Biochemist: Which surface of the target, a DUF2487 domain-containing protein from Bacillaceae, does this 66-residue minibinder cover?

The target is: MKWVPQDIDMYLQAKEYVDTAVLPLLPVSFDEDMKQTASMTEFITILSIQLERQLKGRLLLLPGFSYLKSVEEDKLVEHLKVWETKILQKGFKHVFYVTSDSQWKTRENDLNGPLIWLPSLPLENMDEQYKTSILEEQVKQLLNIFIQKWRENEEM

The starting binder is: NNSLKEEMRQVFERFFQSALEKGDDALAAFYLSLMKVVFGNEDMDEEAIKQIIAIMKSAYEQGQAQ

A model of the two together, with the target as the first chain:
């Protein structure tokens, strides 16, 4: 389910089956890495939408958490914890974070939900005849990682 | 091109093993997905194979930047 009114109507009728929130983490920079943060955002946005299509009915894909990369990491983590607390209070059993920004790899222990880091693909530079196949395989592998994370959380 | 595909296979094995040793399942899966596409496309030209090698090297470097 996506963040659109029609899907929210379905979610409200089926809350017990939609137990997972997915929050993409989307960097913005106005410095020398501006294009790189746009590439990360493009990749994670596309990947998250395609993942939601594969997992029909168990997850709610939230709007991306957009942030300025120049903001202090502790402030970003503090703000993200506010989101996490609200999502869990609303009755979601799982919160998954998906990002290509490697700064989050050292902060995953500050969050209760799993953080899944993936290297970004340079989609703008890739050969069109292979781009779709590579994205499809990335979605399949990310799906397997989600299934593994769900299994690990249930064992706790 | 057998020589270029052999280079790619060696790069994959090194980076995939490194990710497994670190317990980085998402990064390991990233490398595996690239190899599945290459072996599913026997007619992939040299420029496309070079791009895949560059993507794997970039991903390895991104995984080191922590």
């Amino acid at each position: 389910m996506k963040w659109v009114p029609q899907d929210i109507d379905m979610y409200l009728q089926a809350k017990e089956y939609v137990d997972t929130a997915v929050l993409p983490l989307l960097p913005v920079s106005f410095d020398e890495d501006m294009k790189q943060t746009a590439s990360m955002t493009e990749f994670i946005t596309i990947l998250s939408i395609q993942l939601e299509r594969q997992l029909k009915g168990r997850l709610l894909l939230l709007p991306g958490f957009s942030y300025l990369k120049s903001v202090e990491e502790d402030k970003l983590v503090e703000h993200l914890k506010v989101w996490e607390t609200k999502i869990l209070q609303k009755g979601f059993k799982h919160v998954f974070y998906v990002t290509s920004d490697s700064q989050w790899k050292t902060r995953e222990n500050d969050l209760n939900g799993p953080l899944i880091w993936l290297p970004s693909l340079p989609l703008e530079n890739m050969d069109e005849q292979y781009k779709t196949s590579i994205l499809e395989e990335q979605v399949k592998q990310l799906l397997n990682i989600f299934i593994q994370k769900w299994r690990e959380n249930e064992e706790m | 091109n057998n020589s270029l595909k052999e280079e790619m296979r060696q790069v994959f094995e090194r980076f995939f093993q490194s990710a497994l040793e670190k317990g980085d399942d998402a990064l390991a899966a990233f490398y595996l997905s690239l190899m599945k596409v290459v072996f599913g496309n026997e007619d992939m030209d040299e420029e496309a194979i070079k791009q895949i090698i560059a993507i794997m090297k970039s991903a390895y470097e991104q995984g080191q930047a922590q």

Structural biologist: Binder helices 2 and 3 cover a strand and loop running from I116 to M126, and the helical surface from Y130 to Q148. Every residue numbered above 100 is the target's, and every substitution is in the binder. The structures and outcomes are all computed, so experiments might tell a different story. Each variant is built on and compared with the reference, the best design so far.

Biochemist: What does K36M/A48S do?

Structural biologist: It is expected to reduce affinity. Position 36 in helix 2 still rests against E137, and 48 in helix 3 against Y130. Removing a positive charge beside the glutamate may hurt, as may putting a polar serine against the ring.

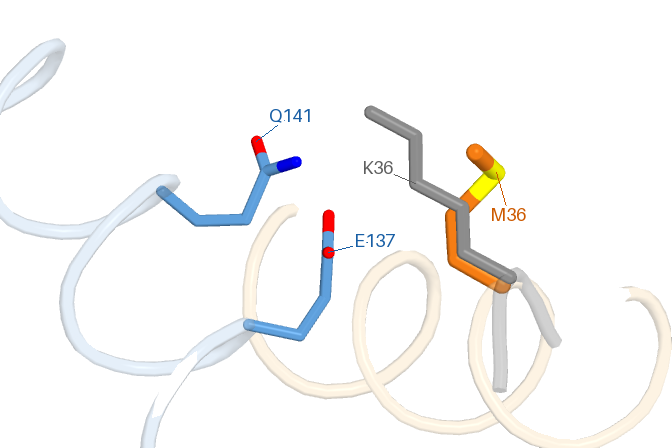
K36M is shown with the old side chain gray, the new one orange, and target E137 and Q141 blue. The close-ups each come from a single predicted structure, whose polar contacts are dashed; the text follows the consensus of the predictions, so the two can differ.

Biochemist: And V37A/A59I?

Structural biologist: A large predicted loss, with no reliable bound structure. In the reference, V37 in helix 2 meets S133, I134 and E137, while A59 in helix 3 meets P119. Alanine may leave a gap, and isoleucine may crowd the proline.

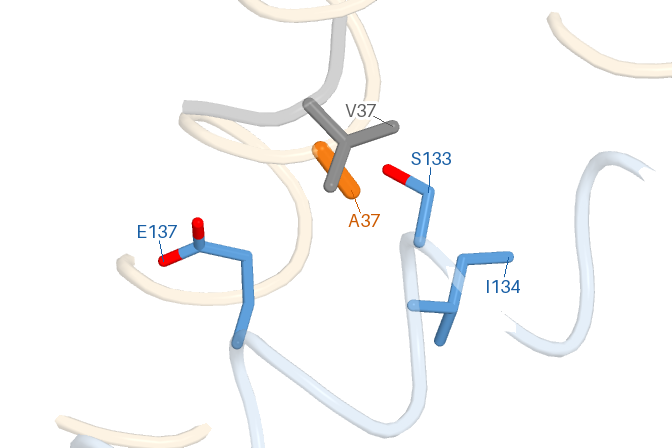
V37A appears with target S133, I134 and E137.

Biochemist: How does F30Y/M44F fare?

Structural biologist: It gives a predicted loss. Y30 in helix 2 keeps P119, L121 and Q138, but its hydroxyl may be costly to bury. In the following loop, both F44 and N41 lose touch with Y130.

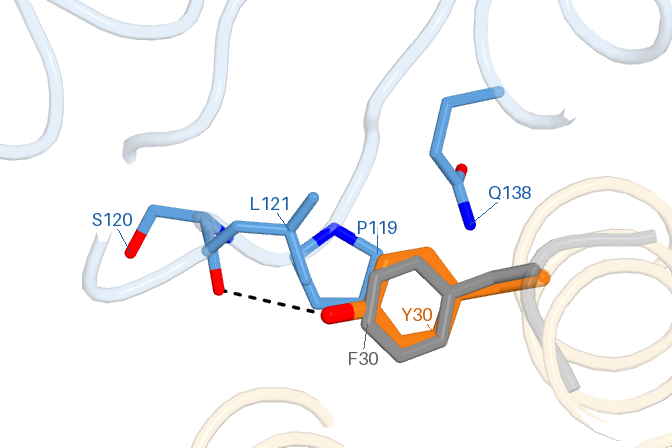
F30Y is drawn with target P119, L121 and Q138.

Biochemist: What about D25S/L32F?

Structural biologist: Predicted affinity is about unchanged, so the reference stays. These helix 2 positions are peripheral: serine gives up a glancing contact with I145, and phenylalanine, like leucine, only grazes Q141.

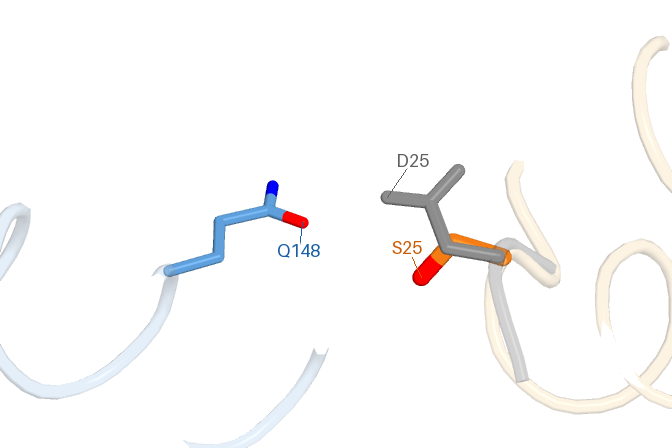
D25S is shown with target Q148.

Biochemist: And L34F/N41H?

Structural biologist: This pair is expected to enhance affinity and becomes the reference. In helix 2, L34 meets I134, whereas F34 also reaches L121, plausibly filling the hydrophobic space between them. Loop residue 41 trades Y130 for a light touch on S133, and binder Q51 gains a hydrogen bond to Y130. Neither substitution can be credited separately.

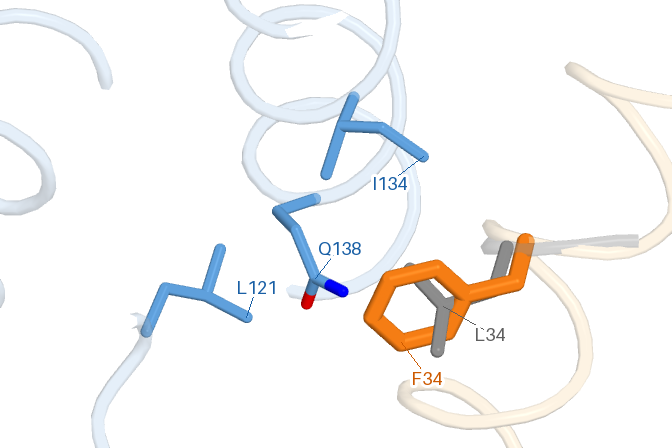
L34F appears with target L121, I134 and Q138.

Biochemist: What comes of S33V/F34W?

Structural biologist: A large predicted loss, without a dependable pose. Valine cannot make the hydrogen bond from S33 in helix 2 to Q138, and tryptophan may be too bulky between L121 and I134.

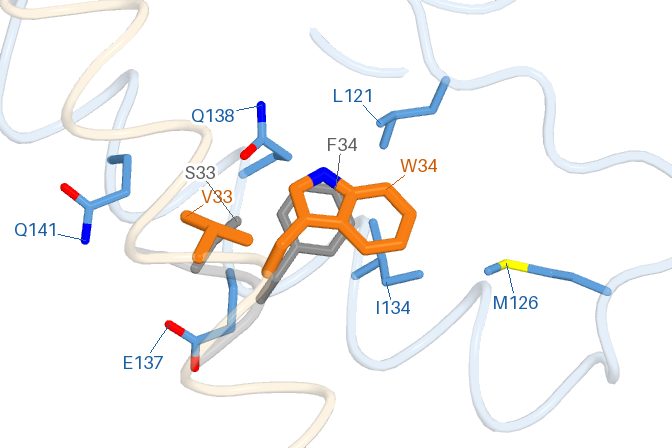
S33V/F34W is drawn with target L121, I134, E137 and Q138.

Biochemist: How about A26E/A48E?

Structural biologist: It is expected to reduce affinity sharply. Early in helix 2, E26 turns a faint contact with W117 into packing and a hydrogen bond to its backbone. But E48, still on Y130, sits near D127, and repulsion between the acids may outweigh that.

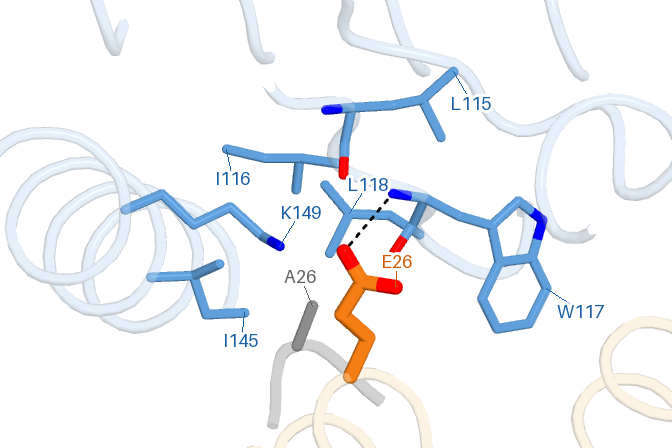
A26E is shown with target I116, W117, L118 and I145.

Biochemist: And A29M/F34S?

Structural biologist: The predicted loss is large, and the binder's placement is uncertain. Serine probably cannot replace the ring against L121 and I134, while methionine in helix 2 may crowd Q141, where alanine fits.

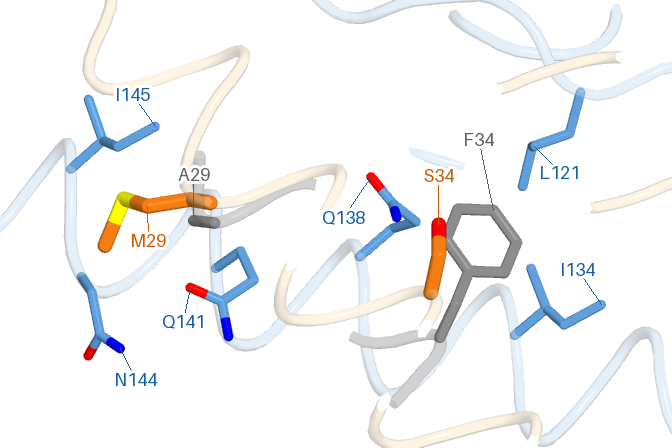
A29M/F34S appears with target L121, I134 and Q141.

Biochemist: What does F30K/L32V do?

Structural biologist: It is expected to reduce affinity greatly, and no trustworthy pose emerges. L32 has no lasting target contact, but F30 nestles among L118, P119, L121 and Q138. Putting a charge in that mostly nonpolar site is the likelier problem.

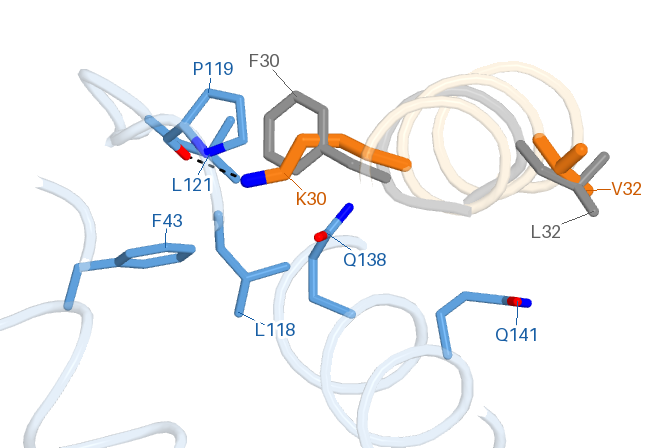
F30K/L32V is drawn with target L118, P119, L121 and Q138.

Biochemist: What about A29G/F30W?

Structural biologist: A predicted gain, and both are carried forward. W30 keeps the phenylalanine's partners and adds a hydrogen bond to the P119 backbone, as an indole NH can. G29 only brushes Q141, and its small size may let the helix settle closer, though the two effects are not separated.

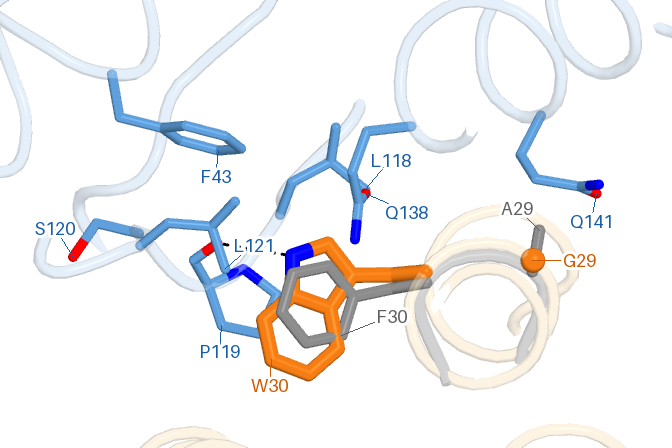
A29G/F30W is shown with target P119, L121, Q138 and Q141.

Biochemist: And K36R/G40K?

Structural biologist: That brings a large predicted loss. The pose shifts, and the salt bridge from K36 to E137 gives way to marginal contact. Further along helix 2, K40 only skims S133 and E136, so it seems to add bulk for little return.

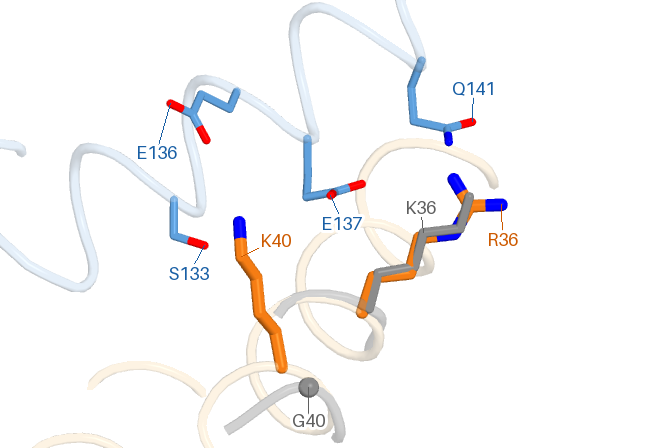
K36R/G40K appears with target S133, E136 and E137.

Biochemist: How does R9L/K36R compare with the reference?

Structural biologist: It is expected to reduce affinity. Here R36 keeps the salt bridge to E137, and position 9 in helix 1 stays off the target. The contacts do not explain this result.

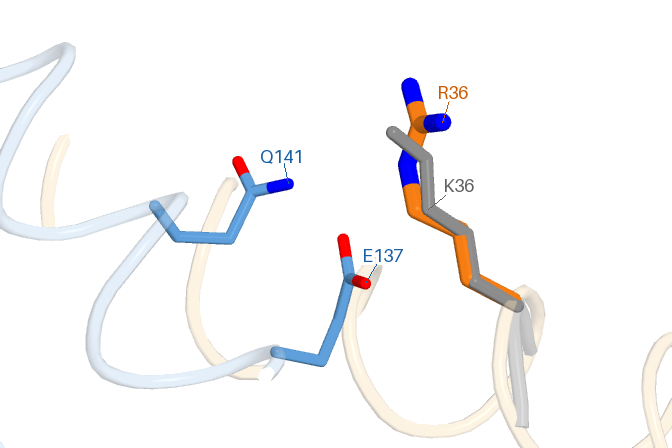
K36R is drawn with target E137 and Q141.

Biochemist: What happens with A26W/G29L?

Structural biologist: A predicted loss. W26 adds I116 and W117 to its contact with I145, while L29 hardly engages the target. Binder L27 loses P119 and W30 loses L118, suggesting that bulk here disturbs the neighbors' fit.

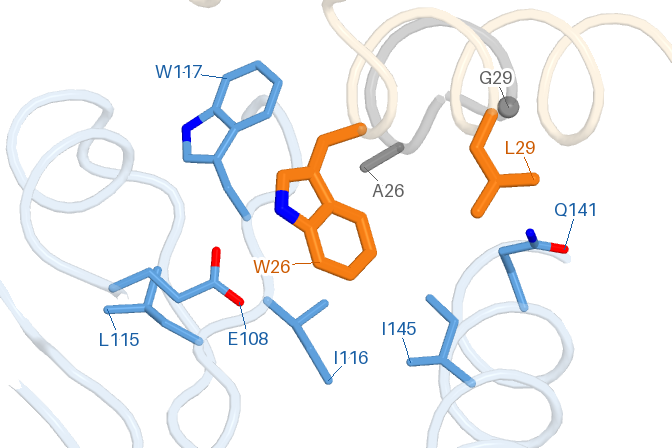
A26W/G29L is shown with target I116, W117, Q141 and I145, the old binder laid onto the new pose.

Biochemist: And L27F/G29N?

Structural biologist: The pair is expected to reduce affinity substantially. F27 in helix 2 keeps the leucine's partners, W117 and P119, and N29 only grazes Q141. Yet binder W30 loses L118 and its hydrogen bond to P119, so the larger neighbors may unseat it.

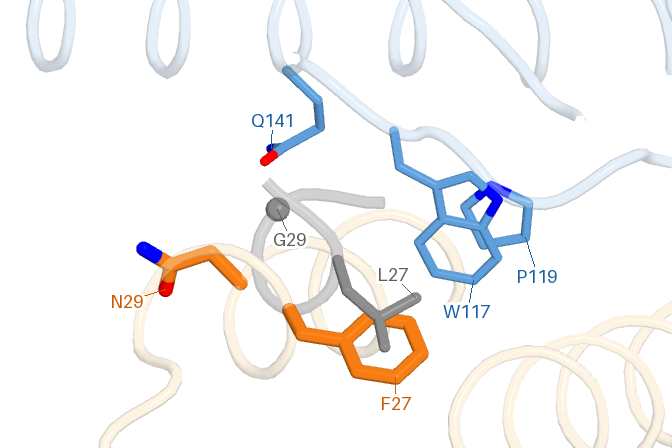
L27F/G29N appears with target W117, P119 and Q141.

Biochemist: What about L27W/S33Y?

Structural biologist: A large predicted loss, with no convincing bound arrangement. Tryptophan may overfill the leucine's place on W117 and P119, and tyrosine may not fit where serine tucks against E137 and Q138.

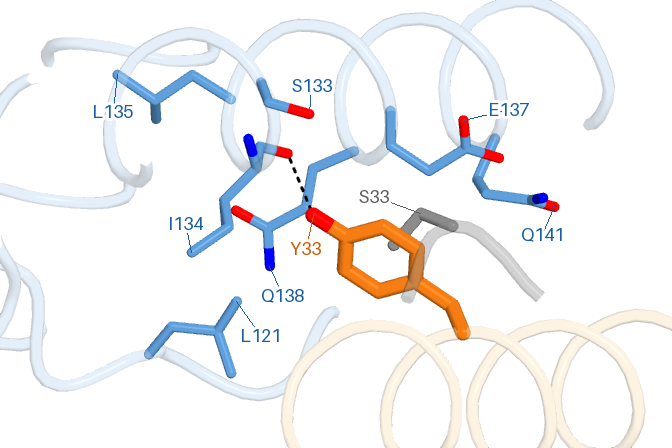
S33Y is drawn with target I134, E137 and Q138.

Biochemist: How does Q51F/I55F fare?

Structural biologist: It is expected to reduce affinity steeply. In helix 3, F51 lies against N125 and M126 but cannot make glutamine's hydrogen bond to the N125 backbone. F55 keeps P122 and loses M126, so the two rings may match this target loop poorly.

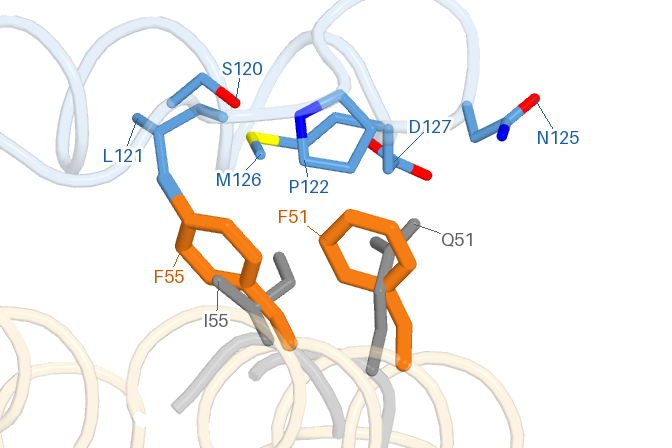
Q51F/I55F is shown with target P122, N125 and M126.

Biochemist: And F34M/V37E?

Structural biologist: Another large predicted loss. M34 still meets L121 and I134, and E37 forms hydrogen bonds to S133 and the I134 backbone. Those may not repay the cost of stripping water from a carboxylate, and flexible methionine may fill the space less well than a ring.

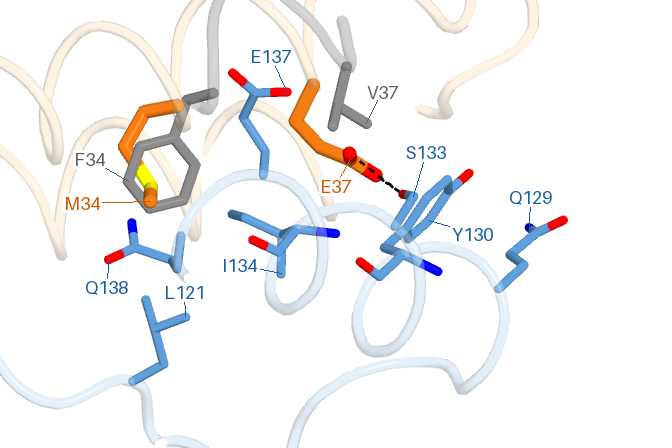
F34M/V37E appears with target L121, Y130, S133 and I134.

Biochemist: What does F12A/I52F do?

Structural biologist: It is expected to enhance affinity and becomes the reference. In helix 3, F52 reaches M126, where isoleucine makes no stable contact. Binder H41 gains Y130, although I55 loses M126 and S33 its hydrogen bond to Q138. Aromatic packing on methionine is a plausible benefit, but position 12 in helix 1, off the interface, could contribute through the fold.

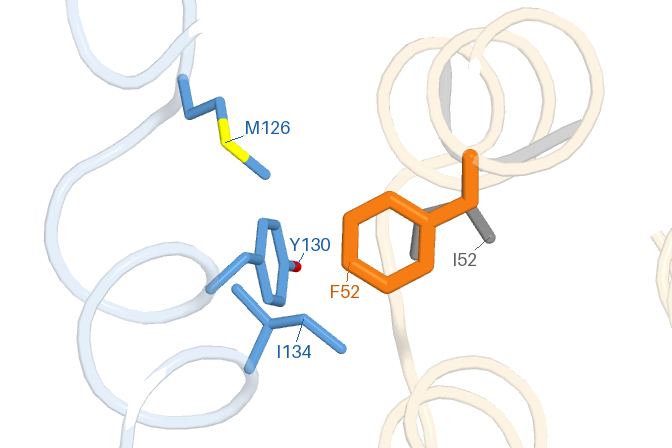
I52F is drawn with target M126, Y130 and I134.

Biochemist: How about K36R/Q62E?

Structural biologist: Predicted affinity holds about level, and the reference is kept. R36 stays on E137, and E62 in helix 3 lies on W117 as glutamine does, perhaps because their shapes are so similar.

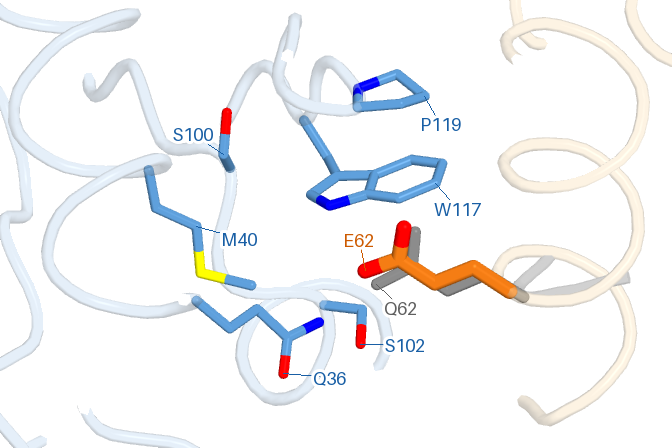
Q62E is shown with target S102, W117 and P119.

Biochemist: Which design is best overall?

Structural biologist: The one carrying F12A/A29G/F30W/L34F/N41H/I52F, a large predicted gain over the start, with a confidently modelled interface.

Its sequence is: NNSLKEEMRQVAERFFQSALEKGDDALAGWYLSFMKVVFGHEDMDEEAIKQFIAIMKSAYEQGQAQ

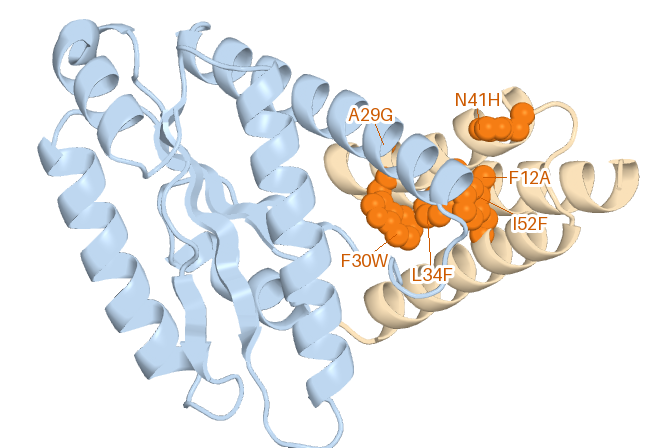
The whole final complex is shown with the target pale blue, the binder pale orange, and side chains that differ from the start as orange spheres.

Biochemist: So what does this target want from a binder?

Structural biologist: The substitutions come in pairs, so preferences at single positions are inferences. The predictions favor an aromatic center on helix 2: tryptophan at 30, packed against L118, P119, L121 and Q138 with a hydrogen bond to the P119 backbone, and phenylalanine at 34, spanning L121 and I134. Around them they favor small residues at 26, 29 and 33, leucine at 27 on W117 and P119, valine at 37 on S133 and I134, and a positive side chain at 36 beside E137.

On helix 3, they favor glutamine at 51 for the N125 backbone, phenylalanine at 52 for M126, isoleucine at 55 for P122, and alanines at 48 and 59 for Y130 and P119. Binder loop residues H41 and M44 also cover Y130.

The predictions argue against charge at 30 or 37, an acid at 48 near D127, rings at both 51 and 55, and extra bulk around the aromatic center. New contacts seem of little use when they disturb that center.